# A nanobody on the strands of LSm3

The starting design was a 121-residue nanobody modelled against the β-strands of its target, U6 snRNA-associated Sm-like protein LSm3.

Target sequence: MSDADDTSPIQEPLDLVRLSLDEQVFVKLRGDRELRGRLHAYDSHCNLVLGDVEETIYTVGDDEEDDSVKTIKKQSEMLFVRGDSVVLISPQAQS

Starting nanobody: EVQLVESGGGLVQPGGSLTLSCAASGSTSGIDFMAWYRQAPGKKRELVAGITDDGSLLYMDSVKGRFTISRDNAKNSVYLQMNSLRAEDTAVYYCTAGLEVDPDLVNIPYWGQGTLVTVSS

The nanobody's CDR3 loop ran alongside a target strand, with D104, V106 and I108 making backbone hydrogen bonds to the target's R82, F80 and M78, respectively. From CDR1 and CDR2, F33, T52 and L58 covered a hydrophobic patch formed by the target's A41, Y42, V49 and F80. Around this core, binder D32 formed a salt bridge with target R82, while binder D102 and D104 paired with target R33.

All structures and binding effects here came from computation, not from experiment. Each candidate was built on the best design so far, called the parent.

## The patch under CDR1 and CDR2

The first candidate, F33I+L58E, was predicted to bind more weakly than the starting design, which remained the parent. Binder F33 had rested on target V49 and F80, and binder L58 on target A41 and Y42. The candidate could not be placed reliably, so its contacts were unknown. Removing an aromatic ring or bringing a charge onto this greasy surface could each have been costly.

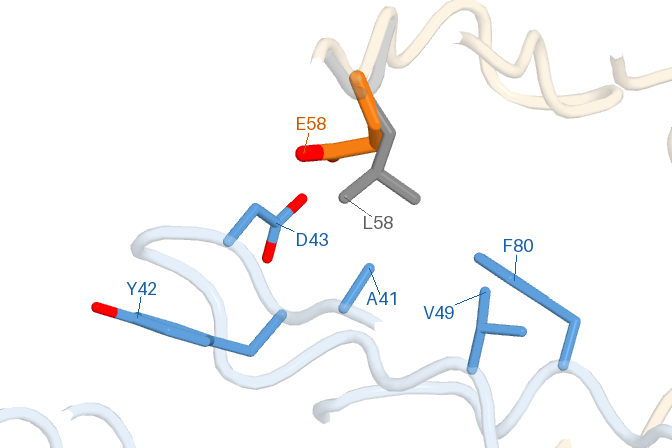
L58E near target A41, Y42, V49 and F80, with the candidate laid onto the parent's pose, the old side chain in gray, the new one in orange and target residues in blue. Throughout, dashed lines are the polar contacts of just the one model drawn; the discussion ignores those that don't recur across predictions.

Predicted affinity after T52A stood above that of the parent. Both threonine and alanine touched target F80 from this CDR2 position, but new contacts appeared nearby: binder D53 formed a salt bridge with target R82, and binder S56 a hydrogen bond with target N47. The smaller side chain may have let the loop settle closer. T52A was carried forward.

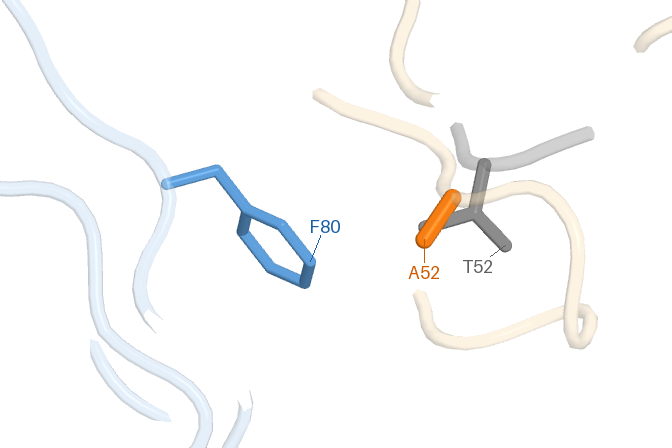
T52A beside target F80.

L58M was computed to be roughly affinity-neutral. The leucine lay against target A41, Y42 and F80, and the flexible methionine kept those partners while also reaching target N47, L48 and V49. Elsewhere, binder L47 picked up target A41, and binder L105 lost target L29. Touching more residues brought no clear advantage, and the parent stayed.

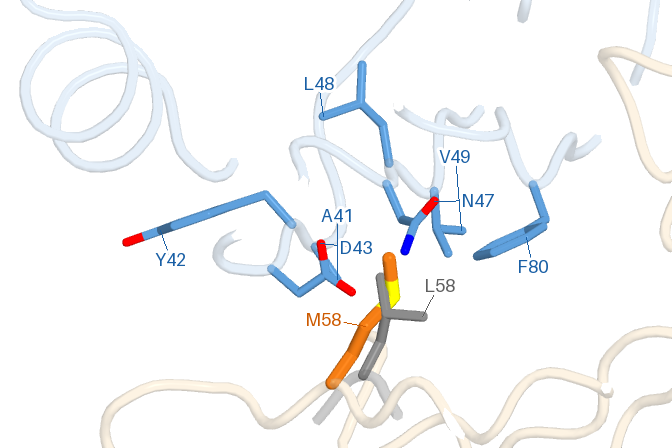
L58M among target A41, Y42, N47, L48, V49 and F80.

## The flanks of CDR2 and CDR3

For D102Y+I108Y, the bottom line was far poorer predicted binding. In the parent, D102 made a salt bridge with target R33, and I108 sat against target M78 and L79. No dependable model of the new complex emerged. One tyrosine removed a favorable charge and the other added bulk beside the target strand, so either might explain the drop. Neither was kept.

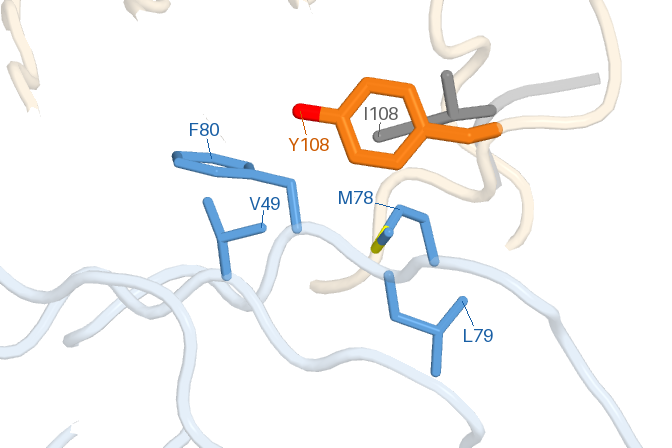
I108Y with target V49, M78, L79 and F80.

When binding was modelled for S56N+L58Y, the result was a loss relative to the parent, and the pair was dropped. Binder S56 had hydrogen-bonded to target N47, while binder L58 covered target A41, Y42 and F80. The larger replacements may have crowded CDR2, although the candidate's position was too uncertain to tell.

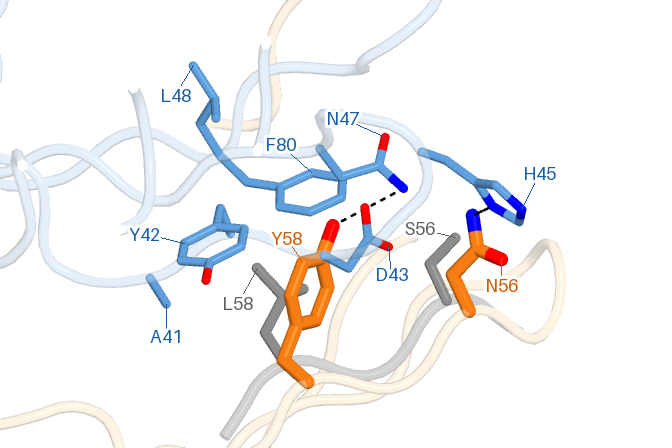
S56N+L58Y near target A41, Y42, N47 and F80.

Computed affinity following L58Y+I108W turned out far lower, leaving the parent in place. Large aromatics replaced the leucine on the hydrophobic patch and the isoleucine against target M78 and L79, and no trustworthy pose resulted. Both candidates with a big ring at binder position 108 had now fared very poorly, which suggested limited room, though each carried a second mutation.

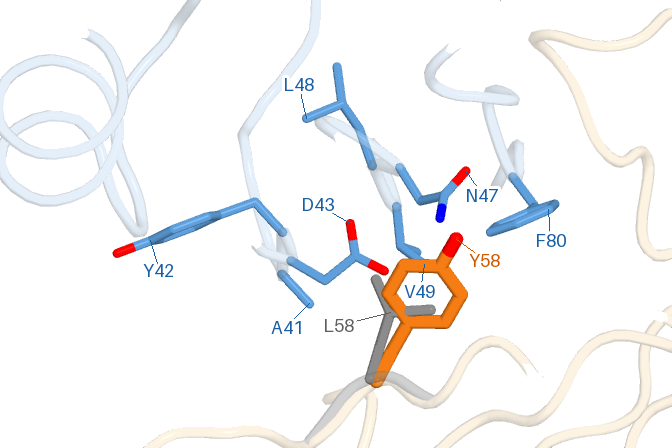
L58Y near target A41, Y42, V49 and F80, with the candidate laid onto the parent's pose.

## The middle of CDR3 and its neighboring loops

On this prediction, L105I would make little difference to binding. The binder's leucine contacted target L29, R33, L35, L79 and V81, whereas isoleucine retained only L79 and V81. The site seemed to tolerate either shape of aliphatic side chain, and the parent was unchanged.

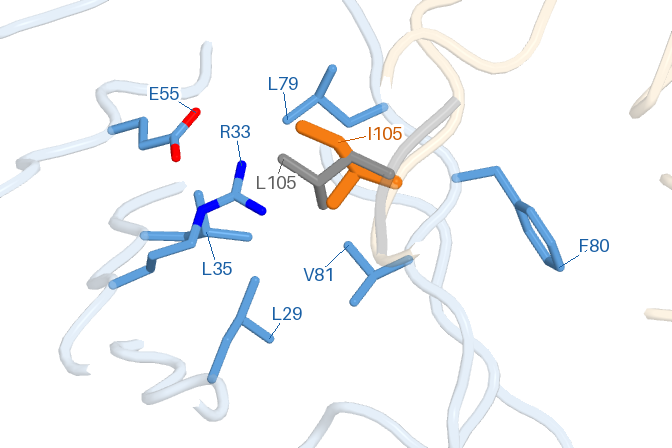
L105I among target L29, R33, L35, L79 and V81.

Expected affinity after F33T+D104W fell far below the parent's. Binder D104 had made salt bridges with target R30 and R33, a hydrogen bond with target S85 and a backbone bond with target R82. Tryptophan put a large ring at that polar site, while threonine took away the ring covering target V49 and F80. With no reliable structure and both mutations made together, the cause stayed open, and the candidate was discarded.

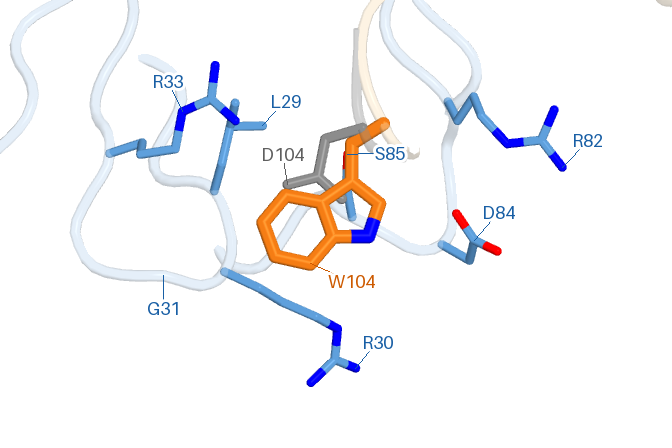
D104W with target R30, R33, R82 and S85.

F33Y came out as affinity-reducing in the prediction and was not kept. It added only a hydroxyl to the ring that had touched target V49 and F80, yet the complex could no longer be modelled with confidence. Burying a polar group without a partner is costly, which may be why. A preference for phenylalanine would also fit the earlier pairs containing F33I and F33T.

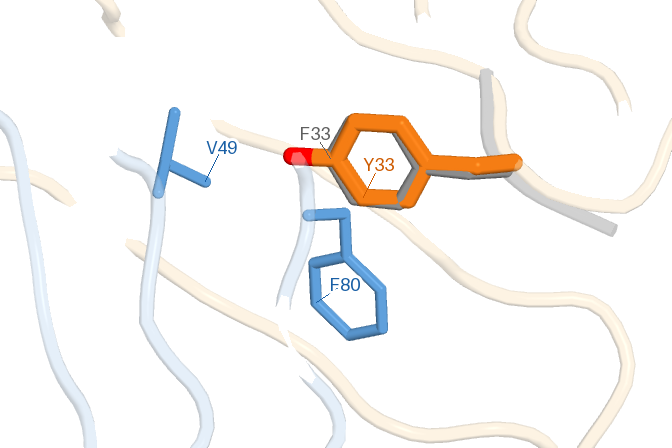
F33Y beside target V49 and F80.

The computed verdict on S56E+V106D was much poorer binding, so the parent stood. Binder V106 had leaned on target F80 and bonded to its backbone, and binder S56 had bonded to target N47. The new contacts could not be established. Aspartate is a poor match for both an aromatic face and strand geometry, but the glutamate may have contributed too.

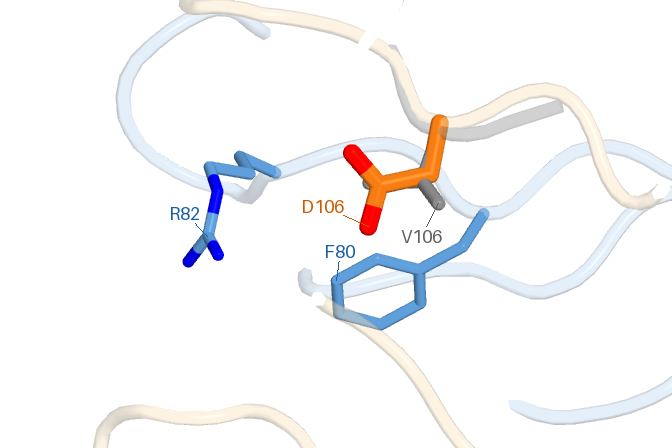
V106D near target F80 and R82.

Modelling the binding of L105I+N107E showed a gain over the parent. Like the asparagine before it, binder E107 lay against target L79, but it added a salt bridge with target K74. Binder I105 kept the leucine's contacts except target V81, and binder D32 lost its bridge to target R82. Since L105I alone had been neutral, the new charge pair was the likely source of the gain. Both mutations entered the parent.

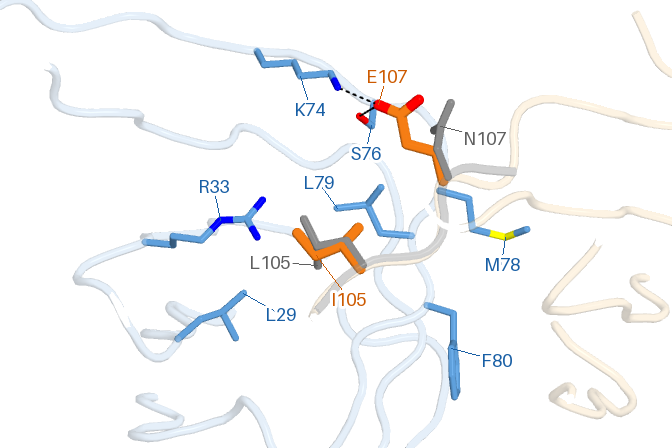
L105I+N107E with target L29, R33, K74 and L79.

## Around the target's M78

With T96E, predicted affinity turned out much lower. The threonine, at the base of CDR3, had nestled against target M78, which the glutamate hardly reached. The binder's framework also lost contacts: W111 left target M78, and Y37 lost its hydrogen bond to target H40. Binder L58 did gain target L48, but a charge beside the methionine probably unsettled this hydrophobic corner. Threonine stayed.

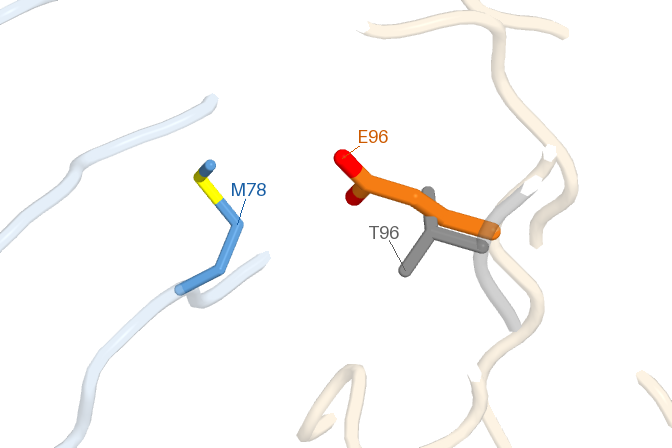
T96E beside target M78.

I108F was predicted to weaken binding. Phenylalanine still touched target M78 and F80, but lacked the isoleucine's contact with target L79 and its backbone bond to M78. Binder A52, S56 and T96 also lost their respective contacts with target F80, N47 and M78, although binder R45 gained a salt bridge with target E77. The ring seemed to shift the whole nanobody, in keeping with the earlier aromatics here, and isoleucine was retained.

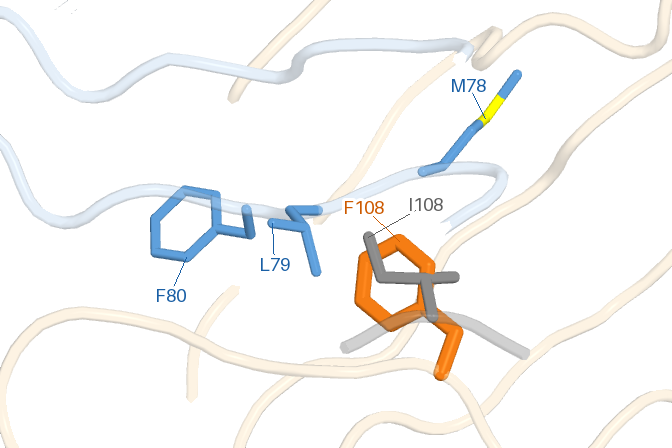
I108F against target M78, L79 and F80.

## The target's arginine-rich edge

Modelled affinity after E100Q+D102Q stood below that of the parent. Binder E100 had formed a salt bridge with target R82, which Q100 only grazed, and the bridge from binder D102 to target R33 became a hydrogen bond. Binder D104 also lost its bridge to target R30, and binder I105 drew away from target R33 and L35. Negative charge appeared useful at one or both mutated positions, and both acids stayed.

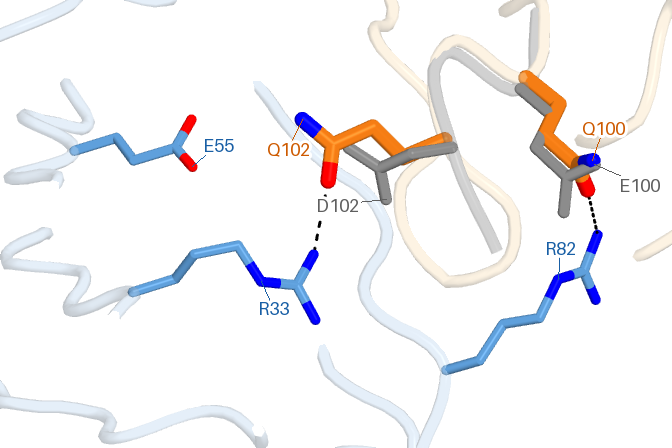
E100Q+D102Q with target R33, E55 and R82.

D32A+D104G registered as affinity-enhancing in the model. Binder position 32 only brushed target R82, before and after. Glycine at 104 preserved the backbone bond to R82 but gave up the aspartate's contacts with target R30, R33 and S85. Binder I105 also lost target R33 and L35, and binder K44 came near the like-charged target R38. These contacts did not explain the gain, and neither mutation was tried alone. The candidate became the parent.

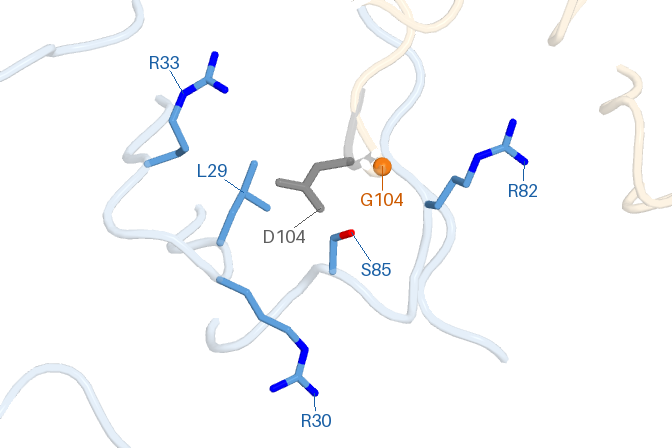
D104G near target R30, R33, R82 and S85.

The upshot of G104R+V106M was far poorer predicted binding, and neither mutation was adopted. Both positions kept their backbone bonds, binder M106 reached target R82 as well as F80, and binder P103 gained a backbone hydrogen bond to R82. The new arginine bonded to the backbone of target R30 and touched target S85, but also pressed against the positively charged target R33. Repulsion was a plausible cause, though the methionine could not be cleared.

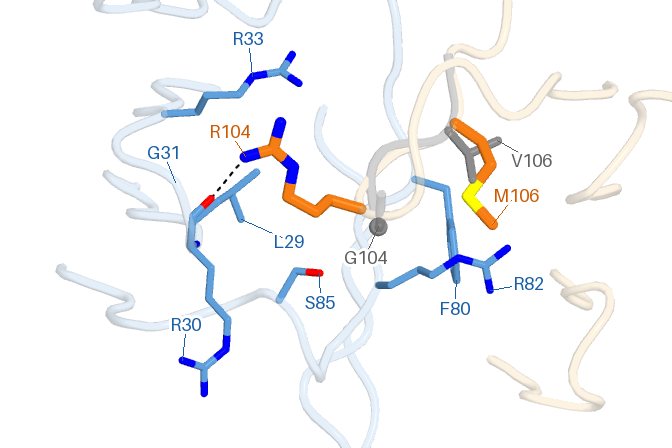
G104R+V106M among target R30, R33, F80, R82 and S85.

## The whole interface

The best design carried D32A+T52A+D104G+L105I+N107E. It was predicted to bind far better than the starting nanobody, with moderate confidence in the modelled interface.

Final nanobody: EVQLVESGGGLVQPGGSLTLSCAASGSTSGIAFMAWYRQAPGKKRELVAGIADDGSLLYMDSVKGRFTISRDNAKNSVYLQMNSLRAEDTAVYYCTAGLEVDPGIVEIPYWGQGTLVTVSS

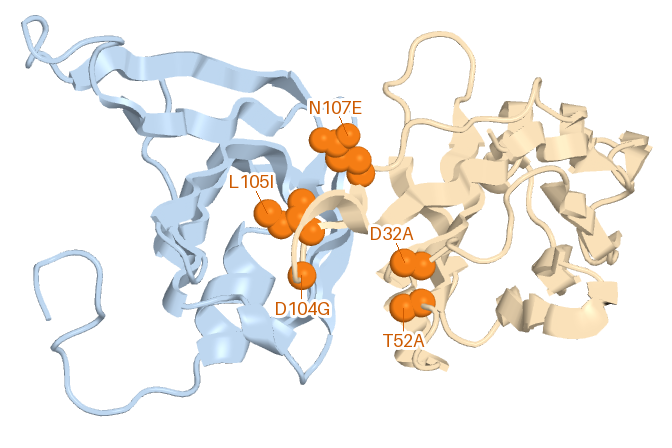
The final complex, with the target in pale blue, the binder in pale orange and side chains that differ from the start as orange spheres.

The predictions favored a CDR3 that paired its backbone with target M78, F80 and R82, using moderately sized hydrophobic side chains: leucine or isoleucine at 105, valine at 106 and isoleucine at 108. Over the neighboring patch, they favored phenylalanine at binder position 33, a small alanine at 52, and leucine or methionine at 58. Binder T96, Y37 and W111 enclosed target M78.

Acids suited the rim, where binder D53 and E100 met target R82, binder D102 met target R33, and binder E107 met target K74. Not every salt bridge was needed, since the best design had glycine at 104, introduced along with alanine at 32. The clearest things to avoid were a negative charge at binder position 96, a tyrosine at 33 and an aromatic ring at 108. On the weaker evidence of paired mutations, the predictions also argued against acids at 58 or 106, neutralizing both 100 and 102, and bulky or positive side chains at 104.